# Designing a minibinder against the ascorbate-specific PTS system EIIA component

The target is the ascorbate-specific PTS system EIIA component from Enterobacterales, possibly a single domain of it.

Target sequence: MQVPEFIGYRFTHSNADWQQAIHKCSEPLLKTGLIASDYVDAIISETLENGPWYIISPGFALPHARPEQGVLTTRTSFSLLRLAHPVVFDNGDPASLIIILAAGSGQQHIKAITQLFTWLDDGRLENILHASNQAELDLLLVPE

Starting minibinder sequence: SREEKERRARELKEEARDLLREGLKDVEEGVELVKQYLRVFAKLGVVPREDAEDMIEWIEARAGKYGLPEFVKIVEFLLNSILRVYLQ

In silico complex, binder last:
Amino acid sequence: MQVPEFIGYRFTHSNADWQQAIHKCSEPLLKTGLIASDYVDAIISETLENGPWYIISPGFALPHARPEQGVLTTRTSFSLLRLAHPVVFDNGDPASLIIILAAGSGQQHIKAITQLFTWLDDGRLENILHASNQAELDLLLVPE
Amino acid sequence: SREEKERRARELKEEARDLLREGLKDVEEGVELVKQYLRVFAKLGVVPREDAEDMIEWIEARAGKYGLPEFVKIVEFLLNSILRVYLQ
């Protein structure tokens, strides 16, 4: 798989706390029935207990939970939220890019992460982090 | 027991994080370190061997693309993620 399957990708100017941002990012996956609300709850509960362990680099968070905690599909999917106003987690870490991963098995989960990182190589992550609106995001995420 | 193996895996992950942050001379040394921990997770049975080896192959193929600080962040995330997926 060369391009991750983004069920939704949105740019928002809304101010939100980090829980609201995770919910907003998860909406495309919830609305299409790919995850249950329990999956979002699992992500939030883990973050409250152990902090935002899924922050990879400044401003970029990749929340996920175990597939059995509410992934309803056997395939891999992502949803992306780019925030003009970074959210700040309880430990002070900021995020202006949230990508939620839903994968149907442990193996699919691991492969999805490494494929996402490969796809973000060569400046794509930086371009997404510098996007200023939905149209710029569309150009970066729509398959050619 | 499974609980004891999982507790040991979490302890080893914290040890790996500390070593990645403090002791690495270069990316090659970090690759060898992470390979050892992934293989121990597989030997403990907390991570399927195929998944550990697939991640090792990916890390080896990409190690030359990163500087040391970037490499450390990526492999810390990967170690956290693989255990998060397979541990209760």
């Amino acid at each position: 798989m060369q391009v991750p399957e983004f069920i939704g990708y949105r740019f928002t100017h809304s101010n939100a706390d980090w829980q609201q941002a995770i919910h907003k990012c998860s909406e495309p996956l919830l609305k299409t029935g790919l995850i249950a609300s329990d999956y979002v709850d699992a992500i939030i509960s883990e973050t409250l207990e152990n902090g935002p362990w899924y922050i990879i680099s400044p401003g970029f968070a990749l929340p996920h939970a175990r597939p059995e905690q509410g992934v309803l599909t056997t395939r891999t999917s992502f949803s992306l939220l780019r925030l003009a106003h970074p959210v700040v987690f309880d430990n002070g870490d900021p995020a202006s890019l949230i990508i939620i991963l839903a994968a149907g098995s442990g193996q699919q989960h691991i492969k999805a992460i490494t494929q996402l990182f490969t796809w973000l190589d060569d400046g794509r992550l930086e371009n997404i982090l510098h996007a200023s609106n939905q149209a710029e995001l569309d150009l970066l995420l729509v398959p050619e | 027991s499974r609980e004891e193996k999982e507790r040991r895996a979490r302890e080893l992950k914290e040890e790996a994080r500390d070593l990645l942050r403090e002791g690495l001379k270069d990316v090659e040394e970090g690759v060898e370190l992470v390979k050892q921990y992934l293989r121990v997770f597989a030997k403990l049975g907390v991570v399927p061997r195929e998944d550990a080896e697939d991640m090792i192959e990916w890390i080896e193929a990409r190690a030359g693309k990163y500087g040391l600080p970037e490499f450390v962040k990526i492999v810390e995330f990967l170690l956290n993620s693989i255990l998060r997926v397979y541990l209760q």

Structures and outcomes alike are computed, not measured: every verdict on binding below rests on a predicted interface score.

## N80Q

The first variant makes one swap in the starting design, which serves as the first parent (the best design so far): N80, on the binder's helix 4, becomes Q. Predicted affinity is essentially unchanged, and the parent stays as it was. N80 lies against the target's W53, and Q80 does the same. Both side chains are polar and uncharged, differing by one carbon in length, so the near-tie is probably a matter of like replacing like.

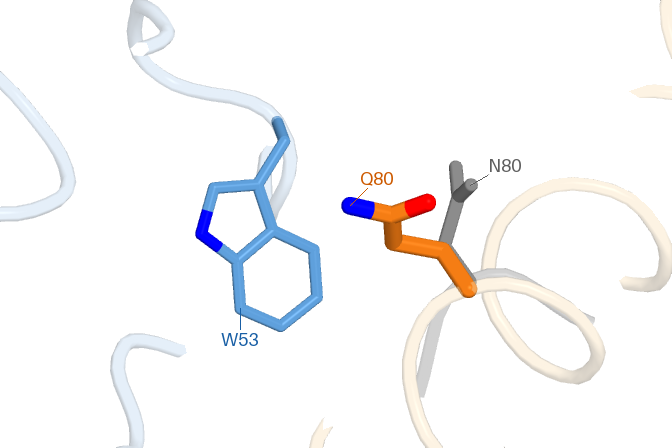
Close-up of N80Q beside the target's W53, with the old side chain in gray, the new one in orange and the target in blue. Throughout, dashed lines are the polar contacts of just the one model drawn; the text counts only contacts that most of the models share.

## R62L + I82K

This variant changes two binder helices at once: R62 on helix 3 becomes L, and I82 on helix 4 becomes K. It scores far below the parent, which is kept. In the parent, R62 hydrogen-bonds to the target's T118, and I82 rests against the target's I110. With both swaps in place, the model can no longer settle either new side chain against the target. Leucine cannot make the hydrogen bond, and lysine brings a charge to a greasy contact; either could plausibly hurt, and the pair does not show which matters more.

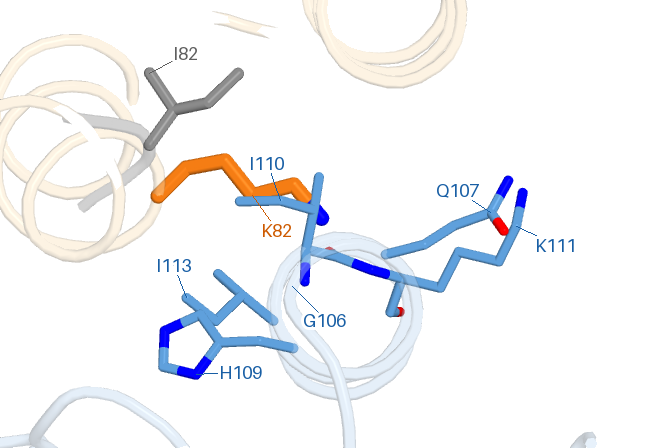
Close-up of I82K near the target's I110, K111 and I113, with the variant laid onto the earlier design's pose.

## I82V + R84D

Both swaps here fall on helix 4 of the binder: I82 becomes V and R84 becomes D. The variant is predicted to destabilize the complex strongly, so the parent is unchanged. R84 lies along the target's E46 and W53; D84 instead places a negative charge near the negative E46, a likely source of repulsion. V82, one carbon shorter than isoleucine, keeps only a faint touch on I110. Y86 also loses its contacts with G106 and the backbone of Q107, and W58 its hydrogen bond to the backbone of T114. The two swaps cannot be judged separately.

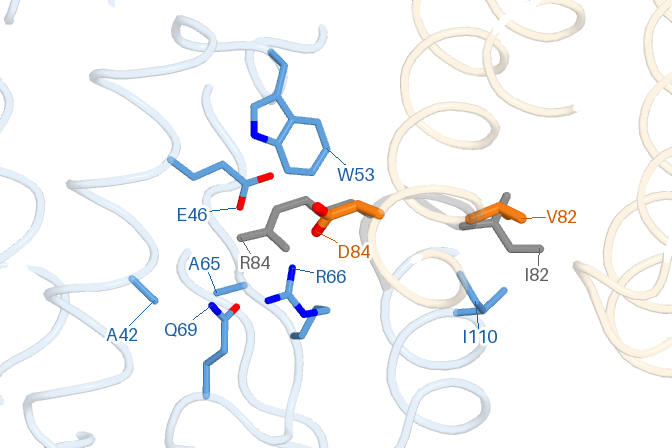
Close-up of R84D and I82V, with the target's E46, W53 and I110 among the residues drawn.

## E50K + Y86R

Next, E50 on helix 3 becomes K and Y86 on helix 4 becomes R. Predicted affinity is lower, and the parent remains. E50 hydrogen-bonds to the target's Q107, whereas K50 finds no lasting partner. Y86 covers G106 and hydrogen-bonds to the backbone of Q107; R86 still covers G106 but drops the hydrogen bond. The neighboring D51 comes away from Q107 too. The likeliest reading is a weakened hold on Q107, to which both swaps may contribute.

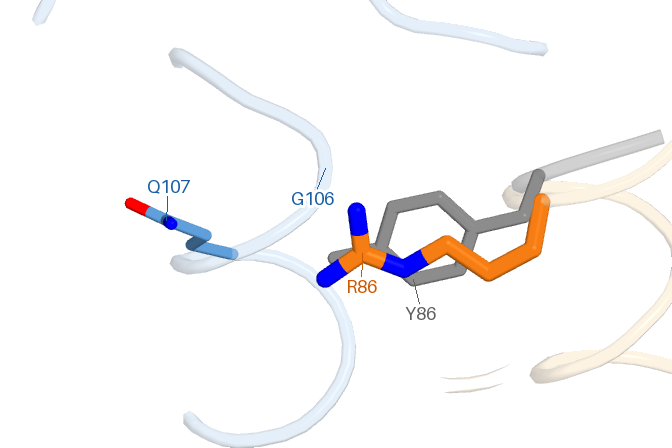
Close-up of Y86R beside the target's G106 and Q107.

## S81Y

A single swap on helix 4 turns S81 into Y. The predicted effect is strongly negative, and the parent stands. S81 is a small residue that hydrogen-bonds to the target's H64. Tyrosine also carries a hydroxyl, but on a large aromatic ring, and the model finds no dependable placement for it. Since this is the only change, the loss belongs to the swap itself, and size is the probable cause: the space that suits serine seems too tight for tyrosine.

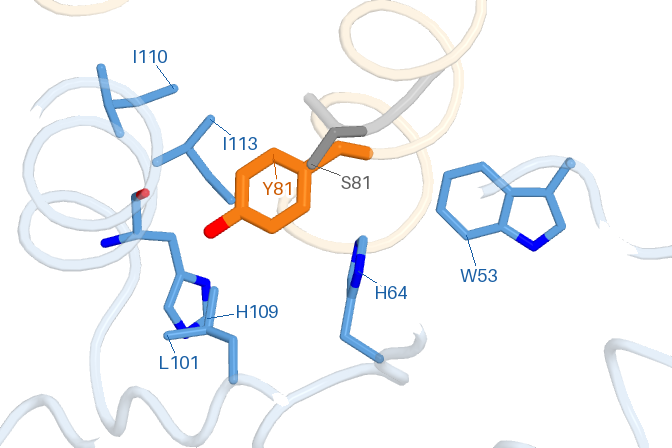
Close-up of S81Y, with the target's W53, H64 and H109 among the residues drawn.

## R62E + F77L

Here R62 on helix 3 becomes E, while F77 on helix 4 becomes L. The variant scores far below the parent, which is retained. F77 reaches more of the target than any other binder residue, touching Y54, I56, L62, H64, I113 and F117. Leucine is also hydrophobic but is smaller and has no ring, so it probably fills this pocket less well. E62 reverses the charge of the arginine that hydrogen-bonds to T118. Neither new side chain has a trustworthy modelled position, and the damage cannot be divided between them.

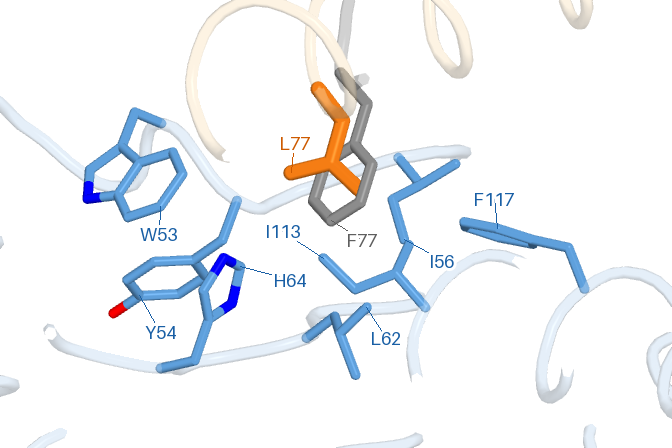
Close-up of F77L among target residues including Y54, I56, L62, H64 and F117.

## R84L

This variant returns to position 84 on helix 4, alone this time, and swaps R84 for L. Predicted affinity is higher, and R84L is carried forward into a new parent. The arginine lies along the target's E46 and W53. The leucine gives up E46, keeps W53 and adds H64, A65 and R66. Elsewhere, K73 now touches I56 and S81 touches W53. A plausible reason is that an uncharged, hydrophobic side chain suits the surface around W53 and A65 better than a charged one does.

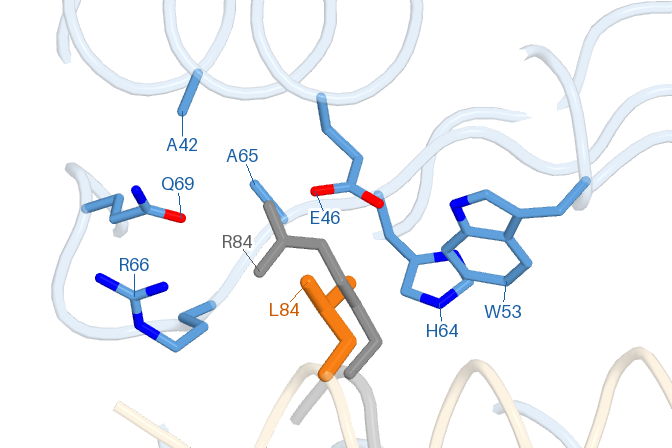
Close-up of R84L, with the target's E46, W53, H64, A65 and R66 among the residues drawn.

## I82F + L84V

Two helix 4 residues change together: I82 becomes F, and the newly adopted L84 becomes V. The variant scores below the parent, so L84 is kept. F82 still rests on the target's I110, but V84 holds only W53 and A65, losing H64 and R66. The contacts of K73 with I56 and of S81 with W53 disappear, and M55 shifts from I110 to T114. Valine's shorter side chain may explain the reduced coverage at position 84, though the larger F82 could also be at fault.

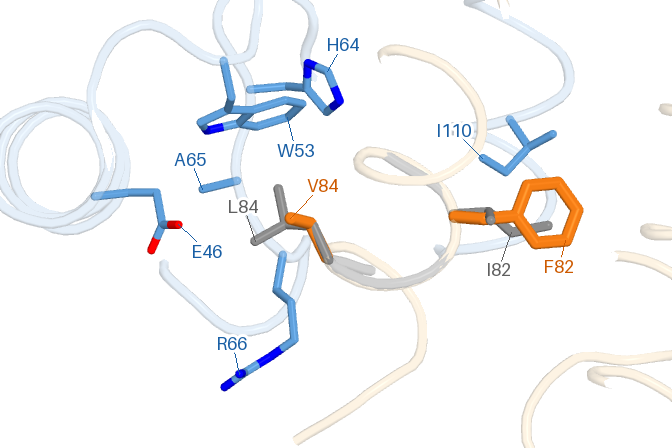
Close-up of L84V and I82F, with the target's W53, A65 and I110 among the residues drawn.

## D51N

On helix 3, D51 becomes N. Predicted affinity is level with the parent's, and the parent does not change. D51 makes only marginal contact with the target's Q107, while N51 lies more firmly against it. The swap removes a negative charge and keeps a side chain of nearly the same size. That the closer contact brings no predicted gain suggests this spot has little influence on binding.

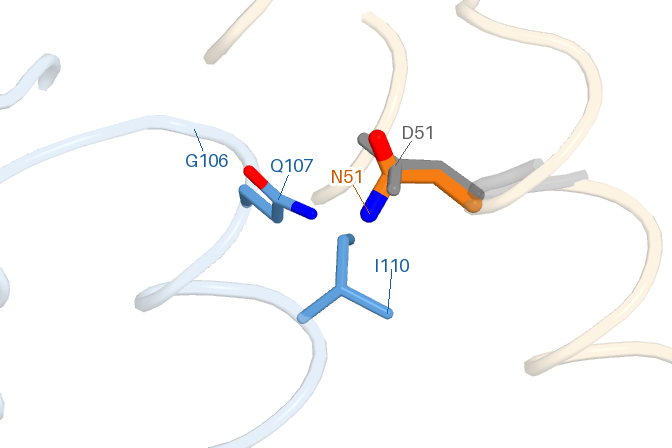
Close-up of D51N near the target's G106, Q107 and I110.

## L78I

Also on helix 4, L78 becomes I. The variant is predicted to destabilize the complex, and the parent holds. L78 sits at the fringe of the interface, grazing the target's I113 and F117; I78 has no stable contact at all. The two side chains are equal in size and similarly hydrophobic, so only the branching differs. W58 loses its hydrogen bond to the backbone of T114, and K73 its contact with I56. These modest changes only partly account for the drop.

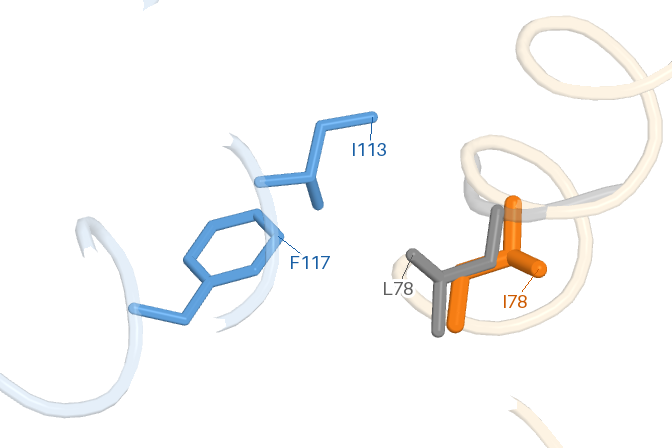
Close-up of L78I near the target's I113 and F117.

## V46K + M55L

One swap here lies in a binder loop, where V46 becomes K, and the other on helix 3, where M55 becomes L. Predicted affinity is higher, and both swaps are carried into the new parent. V46 has no stable contact with the target; at K46, the residue's backbone hydrogen-bonds to Q107, as does that of neighboring G45. L55 stays on I110, now joined by L38 and V47. In exchange, W58 loses its contacts with T114 and T118. The extra loop contacts probably help, but the lysine side chain has no visible part in them, and the gain cannot be assigned to either swap.

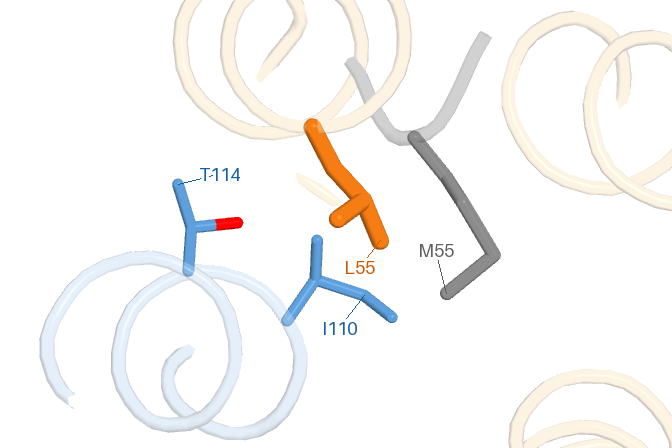
Close-up of M55L near the target's I110 and T114.

## W58L + L84Q

W58 on helix 3 becomes L, and L84 on helix 4 becomes Q. The predicted effect is strongly negative, and the parent is kept. W58 lies on the target's F117 and hydrogen-bonds to D121; L58 keeps the first contact but cannot make the second. Q84 gains a hydrogen bond to E46 and stays on W53, yet leaves H64, A65 and R66. New polar contacts appear, including a salt bridge from E50 to K111, while L38, G45 and V47 all lose theirs. The new polar links evidently do not compensate, whichever swap costs more.

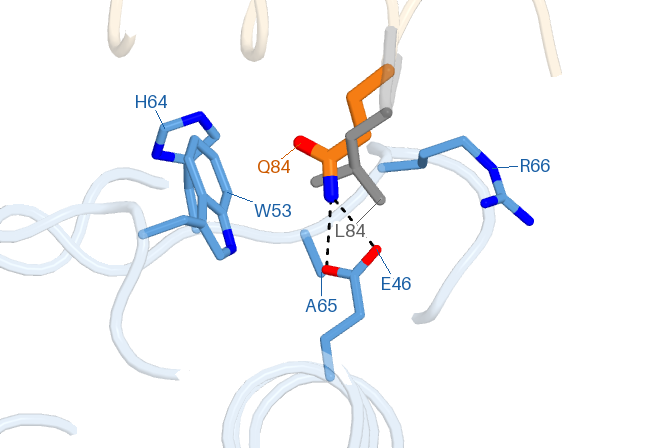
Close-up of L84Q, with the target's E46, W53, H64, A65 and R66.

## A52L + N80E

On helix 3, A52 becomes L, and on helix 4, N80 becomes E. This variant falls far below the parent, which stays in place. A52 just grazes the target's I110, and the larger L52 finds no settled contact. E80 remains on W53, as N80 does, but adds a negative charge. W58 and R62 both gain hydrogen bonds to T118, while the loop region around L38, G45 and V47 again lets go of I110 and Q107. The added bulk, the added charge or both may be responsible.

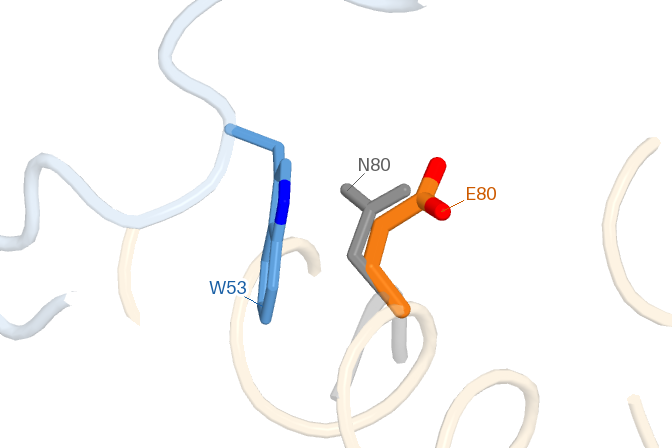
Close-up of N80E beside the target's W53.

## R62L + F77R

R62 on helix 3 becomes L, this time alongside F77R on helix 4. Predicted affinity is far lower, and the parent survives. In this parent, R62 forms a salt bridge with the target's D121, which leucine cannot replace. F77 sits among W53, Y54, I56, L62, H64, I113 and F117, a largely hydrophobic setting where arginine's charge is probably unwelcome. The model gives no reliable position for either new residue, and the two effects remain entangled.

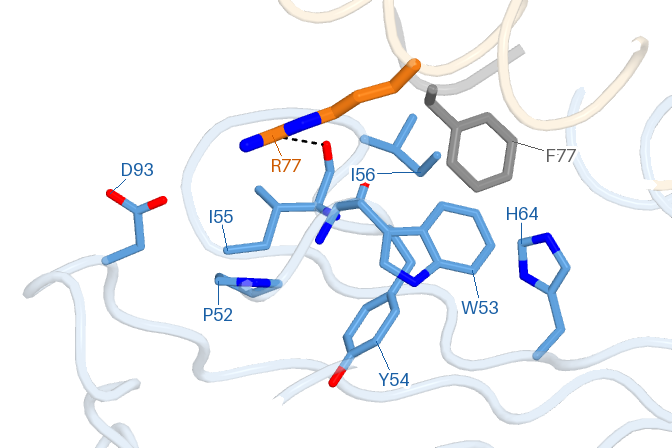
Close-up of F77R, with the target's W53, Y54, I56 and H64 among the residues drawn.

## L84K

L84 on helix 4 becomes K, with nothing else altered. The variant scores below the parent, and leucine stays. K84 forms a salt bridge with the target's E46 and still touches W53, but it gives up H64, A65 and R66. F77 also loses I113, and S81 loses W53. As the only swap, it offers a clean comparison: a favorable charge pair with E46 apparently does not repay the hydrophobic coverage that leucine provides.

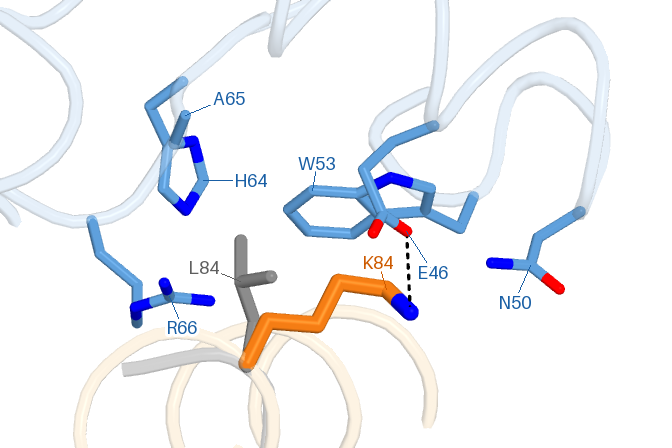
Close-up of L84K, with the target's E46, W53, H64, A65 and R66 among the residues drawn.

## Y37L + N80Q

Y37 on helix 2 becomes L, and N80 on helix 4 becomes Q, a swap already tried on the starting design. Predicted affinity is higher, and both swaps are adopted. The contacts do not explain why: neither Y37 nor L37 has a stable contact with the target, Q80 stays on W53 just as N80 does, and F77 even loses I113. N80Q alone made no difference earlier, which hints at Y37L, but the parent has changed since then and the pair is not separated here.

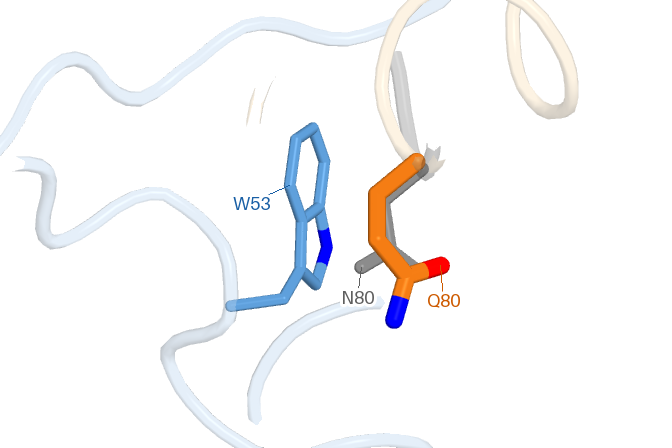
Close-up of N80Q beside the target's W53.

## The final design

This last variant is the best design overall, with predicted affinity far above that of the starting design. It carries Y37L, V46K, M55L, N80Q and R84L, and its modelled interface is confident.

Final minibinder sequence: SREEKERRARELKEEARDLLREGLKDVEEGVELVKQLLRVFAKLGKVPREDAEDLIEWIEARAGKYGLPEFVKIVEFLLQSILLVYLQ

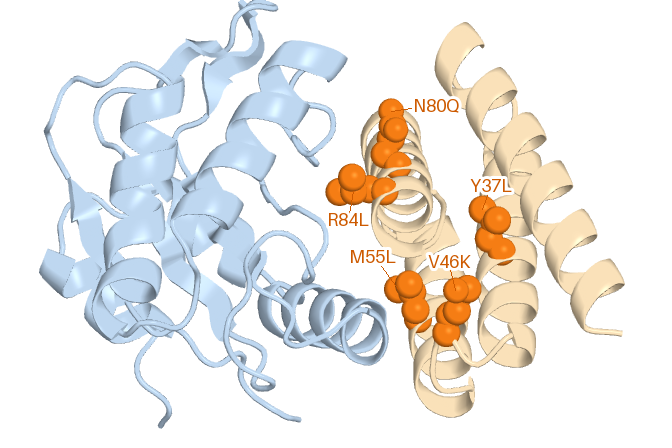
The whole final complex, with the target in pale blue, the binder in pale orange and the side chains that differ from the start as orange spheres.

## What this target wants from a binder

The predictions favor a hydrophobic face on helix 4. Position 84 gives the clearest lesson: leucine scores above both arginine and lysine in single swaps, and the variants containing valine, glutamine or aspartate there also fall short, though each carries a second change. Phenylalanine at 77 fills the broadest pocket, and both variants that replace it fare far worse, always with R62 changed too. Position 81 calls for something small, such as serine, and tyrosine is best avoided. L78 is preferable to isoleucine, despite its slight contact.

Position 80 accepts either asparagine or glutamine against the target's W53; glutamate appears only in a poor pair. Around the target's I110, isoleucine at 82 and leucine at 55 serve well, while lysine, valine and phenylalanine at 82 all occur in losing pairs. Near the target's D121, a positive arginine at 62 and a tryptophan at 58 look worth keeping, although neither was tested alone. Tyrosine at 86 and the loop backbone at 45 and 46 hold the G106 and Q107 region, where position 51 tolerates either aspartate or asparagine.

Above all, the predictions advise against trading hydrophobic coverage near W53 for a polar link to E46, and against placing a negative charge beside it.